# Mutating a helical minibinder against a bacterial DUF4307 protein

The binder covers two kinds of surface on its target, a bacterial DUF4307 domain-containing protein. One is a largely hydrophobic helical stretch. The other is a group of strands and loops offering backbone hydrogen bonds, nonpolar patches and charged side chains. All structures and binding outcomes here come from computation, not measurement.

Target sequence: MHLNQRYGNARQLNWKVPAIIALALGLPWLIWSATHHSLPEIRYTLISFESDPTSTTPSIDITYEVKRRNPMVPITCTLVARDIDKNIVGEFADQIPATTTSVSTRKTRVLARSIPVNAAVIRCATT

Starting binder, 89 residues in three helices: HFVEDTLRILRGIIRTLKILHRAIEEGLMEYDPEEMRRNIERFKREILRQERIFRRIARERGISREDQIRVLADFGMVEELMNNILRLL

Each variant is built on and compared with the baseline, the best design so far. Target residues are identified as such, and all others belong to the binder.

## I57F

I57F leaves predicted affinity about the same. In helix 2, I57 only grazes target R11, and the larger phenylalanine finds no lasting partner, so the added hydrophobic surface apparently goes unused. The starting design remains the baseline.

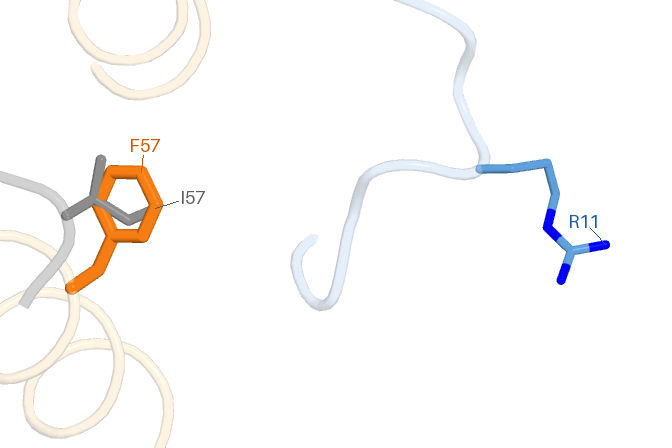
I57F near target R11, with the old side chain gray, the new one orange and target residues blue. Throughout, dashed lines are the polar contacts of just the one model drawn; the text goes by what most predictions agree on, which may be fewer bonds.

## E30Q

With E30Q, the modelled interaction is essentially unchanged. Loop residue E30 lies along target residues 29 to 33, hydrogen-bonding to the backbone of target W29 and I31. Glutamine merely brushes that region. The original contacts look extensive but seem dispensable, and the baseline stands.

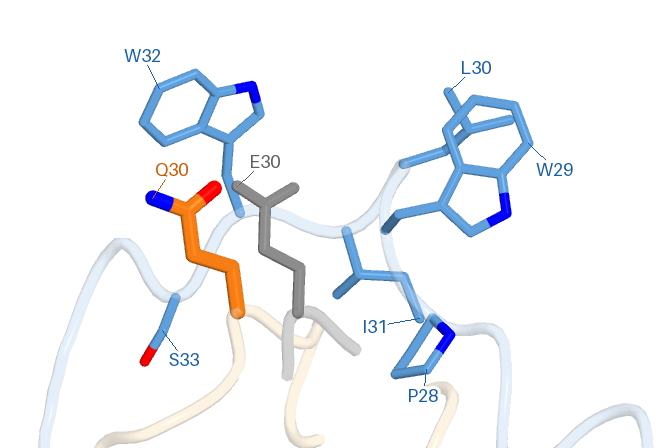
E30Q beside target residues P28 through S33.

## E25D/D32S

E25D/D32S is a much better predicted binder. In helix 1, E25 forms salt bridges with target R43 and K67 but also approaches the negative target E65. The shorter aspartate keeps both bridges, nestles against those partners and loses the like-charge encounter. In the loop, S32 gives up a contact with target W32, while K18 gains a hydrogen bond to the backbone of target I47.

Better charge placement is a plausible explanation, though neither mutation is tested alone. Both enter the baseline.

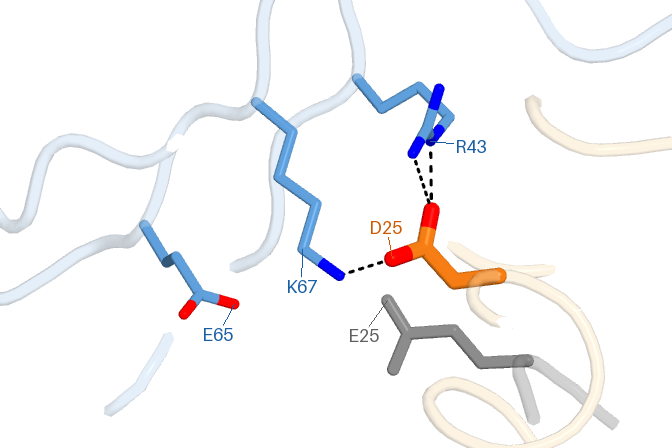
E25D among target R43, E65 and K67.

## F2M/K18R/R65L/L72F

F2M/K18R/R65L/L72F is expected to enhance affinity. In helix 1, methionine touches target L13 more lightly than F2 does, and R18 preserves the bond to the target I47 backbone. In helix 3, L65 largely withdraws from target I84, while F72 takes over leucine's contact with it. Elsewhere, F54 meets target L13 and R87 bonds to the backbone of target Y44.

An aromatic ring may cover target I84 better, but the credit cannot be divided. All four mutations are carried forward.

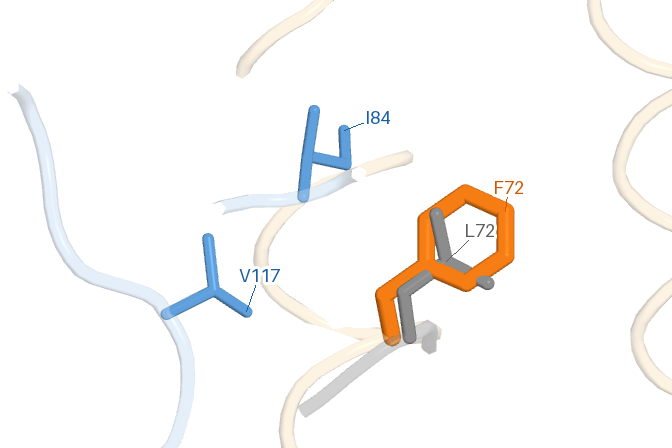
L72F with target I84 and V117.

## H21Y

The modelled interaction gets stronger with H21Y. This helix 1 histidine hardly reaches target T45, whereas tyrosine rests against it. R18 also adds a hydrogen bond to the backbone of target L46 and lies against target I47, and the F72 backbone bonds to target N118. Although N84 and R87 each give up a contact, the larger ring seems to seat helix 1 better on the strand. Y21 joins the baseline.

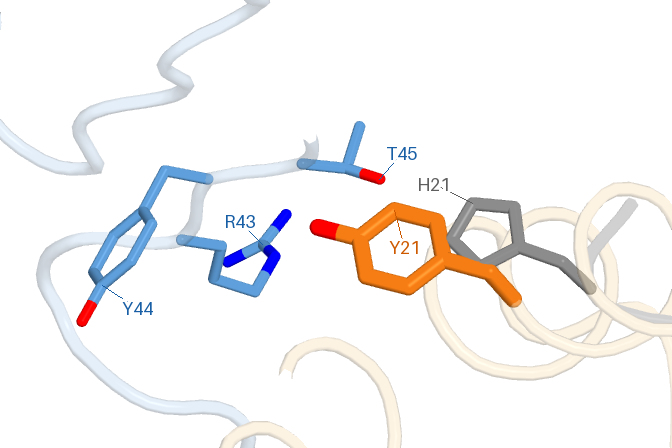
H21Y beside target R43, Y44 and T45.

## I53H

I53H makes little difference to predicted affinity. From helix 2, isoleucine contacts target A10, R11, Q12 and L13, and the more polar histidine holds none of them. The contacts do not explain this tolerance, though it suggests the patch contributes little. The baseline keeps I53.

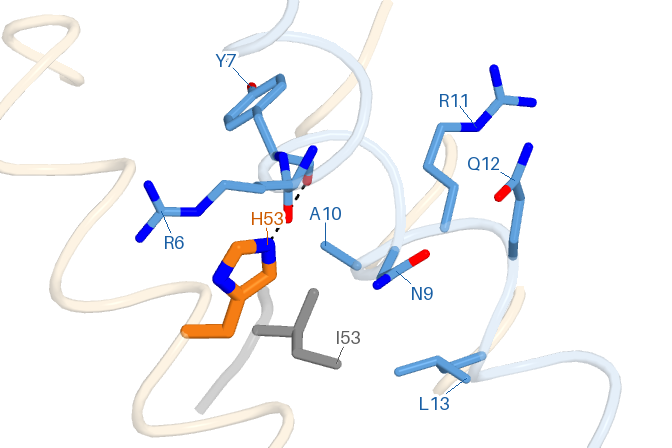
I53H near target R6, Y7 and N9 through L13.

## E35S

E35S is neither a better nor a poorer predicted binder. The helix 2 glutamate has no regular partner, and serine only skims target W29. This position appears peripheral, and the baseline is unchanged.

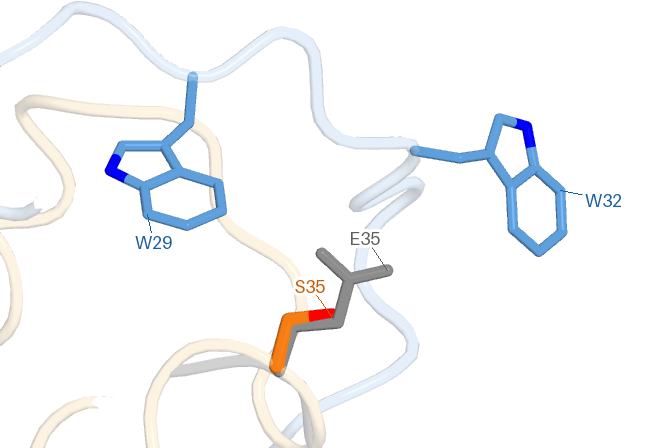
E35S near target W29 and W32.

## R18Q/Y21H/N39D/F72L

R18Q/Y21H/N39D/F72L is expected to reduce affinity. Glutamine loses the hydrogen bonds that R18 makes to the backbone of target L46 and I47. H21 still contacts target T45 and L72 still meets target I84, but the backbone bond to target N118 disappears. In helix 2, D39 loses a faint contact with target L25.

Arginine's reach and multiple hydrogen-bond donors suit an exposed backbone, so its removal is one likely contributor. The variant is set aside.

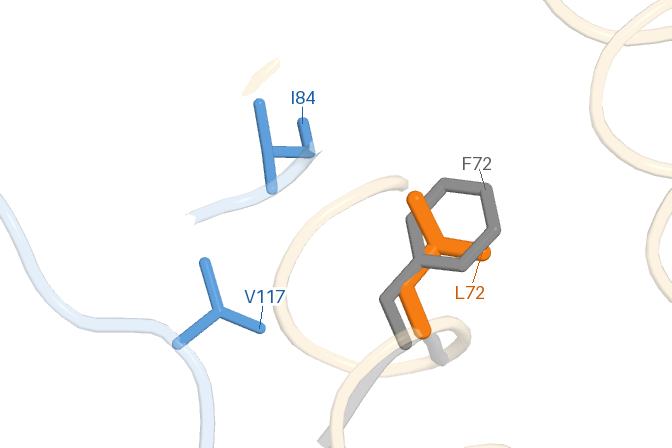
F72L with target I84 and V117.

## E35D/E60P/E80R/L89F

E35D/E60P/E80R/L89F is a far poorer predicted binder, with no reliable placement on the target. In the baseline, E35 has no consistent partner, E60 forms a salt bridge with target R11, and the terminal L89 backbone bonds to target H37. E80, in helix 3, lies against target L46 and A120 and bonds to the target V121 backbone.

Proline could disrupt helix 2, and arginine cannot accept hydrogen bonds as glutamate does. Either might matter, and none of the four is kept.

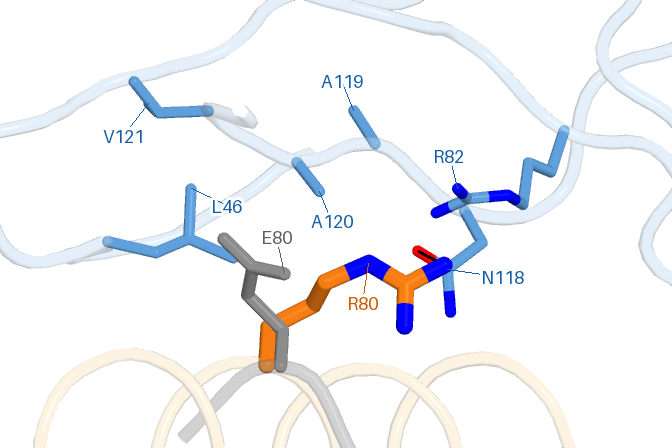
E80R near target L46, R82 and N118 through V121.

## Y21H/L28S/A73Q/L81S

The modelled interaction gets much weaker with Y21H/L28S/A73Q/L81S. Histidine retains only slight contact with target T45, and loop position 28 stays off the interface. In helix 3, A73 sits against target F49, and glutamine also reaches target V117. S81 loses leucine's light contact with target T45 and L46.

R18 loses its bond to target L46, and F72 its bond to target N118. Crowding at position 73 and the smaller ring at 21 may both contribute. The baseline stays.

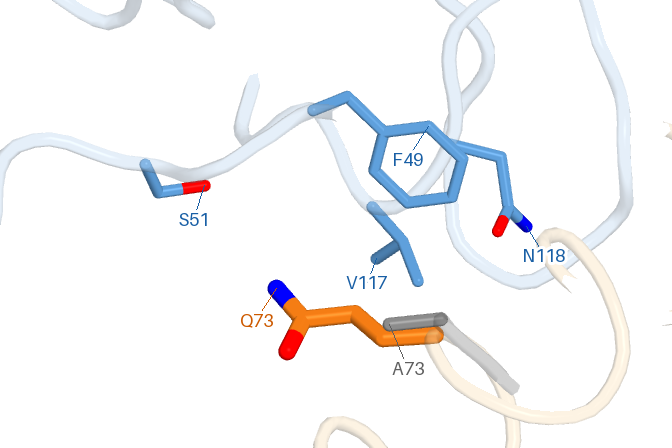
A73Q among target F49, S51, V117 and N118.

## M29L/S32N

Predicted affinity holds roughly steady with M29L/S32N. Leucine drops methionine's contact with target W29, while asparagine, unlike serine, brushes target L30 and S33. L10, I40 and F43 also lose contacts with the target helix. The loop again seems tolerant, and neither mutation is adopted.

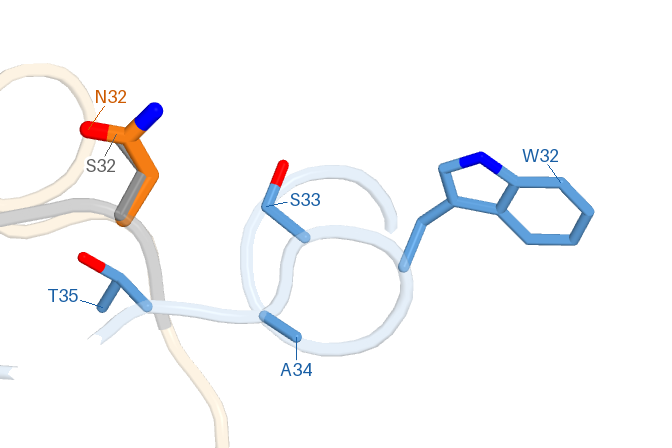
S32N beside target W32, S33, A34 and T35.

## L20F/Y21R/I40M/E51M

L20F/Y21R/I40M/E51M is expected to reduce affinity sharply. In helix 1, F20 gains a contact with target W29, but R21 scarcely reaches target T45. In helix 2, M40 preserves the contact with target L25, while M51 replaces a salt bridge to target K86 with simple packing. R18 again loses its bond to target L46.

The added hydrophobic contact apparently cannot offset the losses, though no single cause is isolated. The baseline is retained.

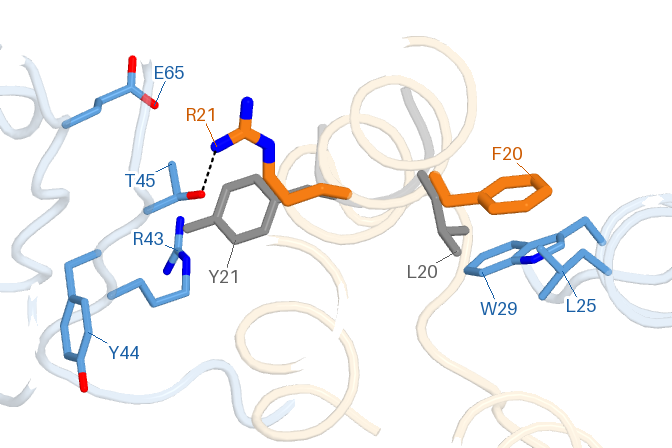
Y21R and L20F with target L25, W29, R43, Y44, T45 and E65.

## I9L/E30Q

I9L/E30Q leaves the modelled interaction about as strong as before. In helix 1, leucine loses isoleucine's contact with target W15. E30 has no stable partner in this baseline, and glutamine only grazes target I31 and S33. The binder settles differently, shedding further contacts with the target helix, which seems forgiving. The baseline does not change.

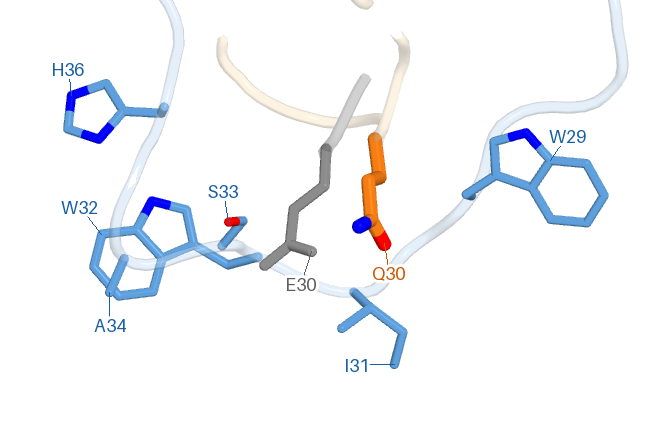
E30Q near target W29, I31 through A34, and H36.

## I40E/N84T

I40E/N84T is a much poorer predicted binder, and its position on the target becomes uncertain. In the baseline, I40 lies against target L25, while N84 in helix 3 hydrogen-bonds to target T45 and the target L46 backbone. Glutamate brings charge to a hydrophobic site, and the shorter, branched threonine may be unable to reproduce the amide's bonds. Either could be responsible, and both are discarded.

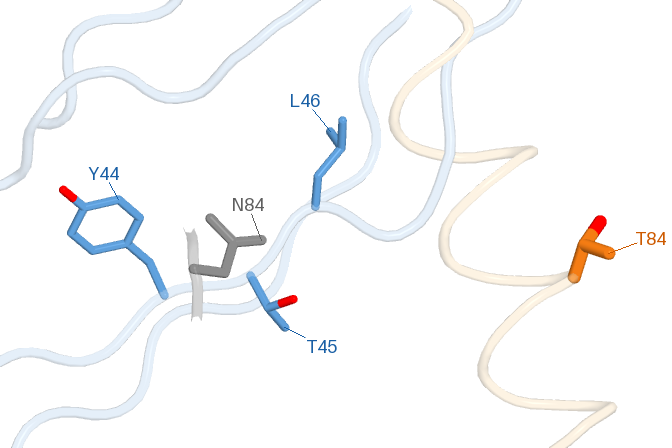
N84T, with the variant overlaid on the earlier design's pose, beside target Y44, T45 and L46.

## A23L/A73V

Predicted affinity falls steeply with A23L/A73V. Position 23, in helix 1, engages the target with neither side chain. Valine contacts target V117 in place of target F49, the binder repositions, and R18 loses its bond to target L46. A branched side chain may be too bulky at position 73, although L23 could act through the binder's own fold. The baseline keeps both alanines.

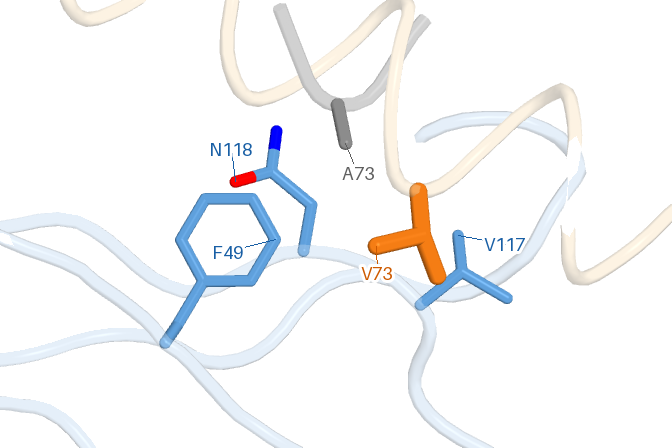
A73V with target F49, V117 and N118.

## A73S

A73S is a poorer predicted binder. Serine gains a hydrogen bond to the target V117 backbone but gives up alanine's contact with target F49. R18 also loses its bond to target L46 and its packing against target I47. This single mutation shows that a new hydrogen bond need not help. Together with the glutamine and valine variants, it suggests a site suited to a small nonpolar group. A73 stays.

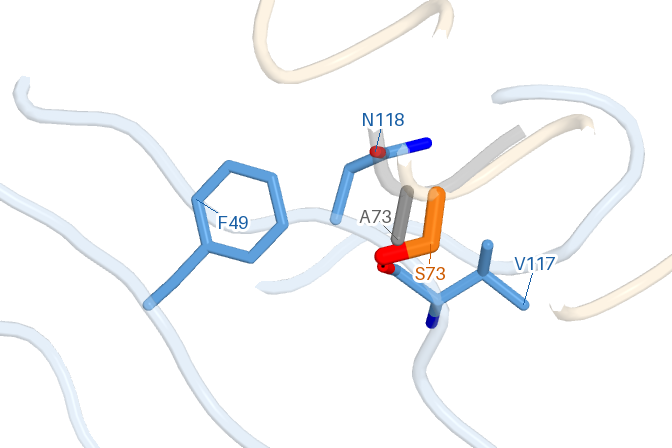
A73S with target F49, V117 and N118.

## D25S/I53V/R55L/R87E

D25S/I53V/R55L/R87E greatly weakens the modelled interaction. S25 hydrogen-bonds to target R43 but forfeits both salt bridges, and V53 loses contact with target A10 through L13. In helix 2, L55 loses arginine's salt bridge to target D85 and its bond to the target I84 backbone. In helix 3, E87 loses the hydrogen bonds to target Y44 and V121.

Since I53H loses the same patch harmlessly, the three charge changes are the likelier causes. None of the mutations is kept.

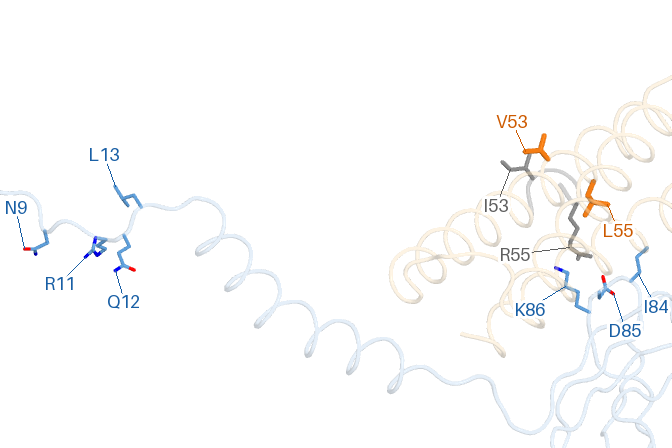
I53V and R55L with target N9, R11 through L13, and I84 through K86.

## N39L/R55W/E80W/L81H

N39L/R55W/E80W/L81H is expected to reduce affinity greatly, and no dependable binding arrangement emerges. In the baseline, N39 lightly touches target L25, and L81 grazes target T45 and L46. R55 pairs with target D85, and E80 bonds to the target V121 backbone. Two bulky tryptophans in place of these charged residues could remove polar bonds and crowd the interface, but their separate effects are unknown. The baseline holds.

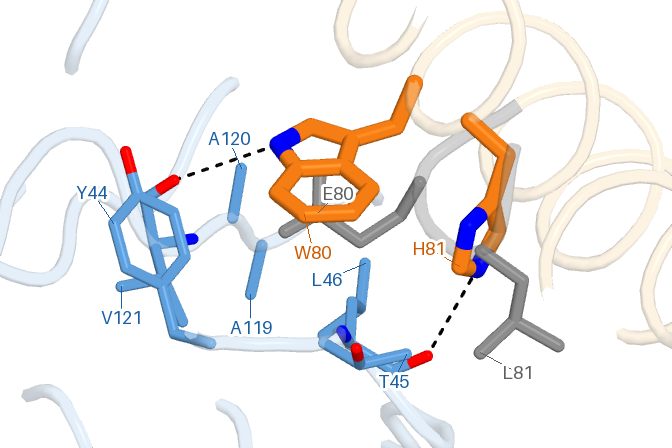
E80W and L81H near target Y44 through L46 and A119 through V121.

## The final design

The best design overall is the baseline established by H21Y, carrying F2M/K18R/H21Y/E25D/D32S/R65L/L72F. It is a far better predicted binder than the start, with a confidently modelled interface.

Final sequence: HMVEDTLRILRGIIRTLRILYRAIDEGLMEYSPEEMRRNIERFKREILRQERIFRRIARERGISLEDQIRVFADFGMVEELMNNILRLL

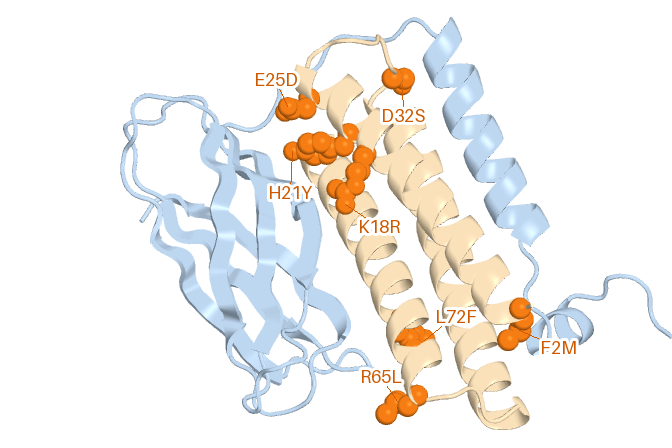
The final complex, with the target pale blue, the binder pale orange and side chains that differ from the start as orange spheres.

## What this target wants from a binder

The predictions favor a close fit along the target strand from R43 to F49. The clearest evidence, from single mutations, supports tyrosine at binder position 21 against target T45 and a small, nonpolar alanine at 73 against target F49.

Combined mutations give less certain support to a short acid at 25 between target R43 and K67, a long hydrogen-bond donor at 18, and an aromatic ring at 72 on target I84. They also favor keeping the polar bonds of E80, N84 and R87 to the target strands, and the pairing of E51 and R55 with target K86 and D85.

Hydrophobic residues such as I9, I40 and F43 cover the target helix, but individual contacts there appear negotiable, as do those of the binder's first loop. The predictions argue against bulk or polarity at 73 and, more tentatively, against charge at 40, proline at 60, and replacing the charged residues that hold the strands and their neighboring loop.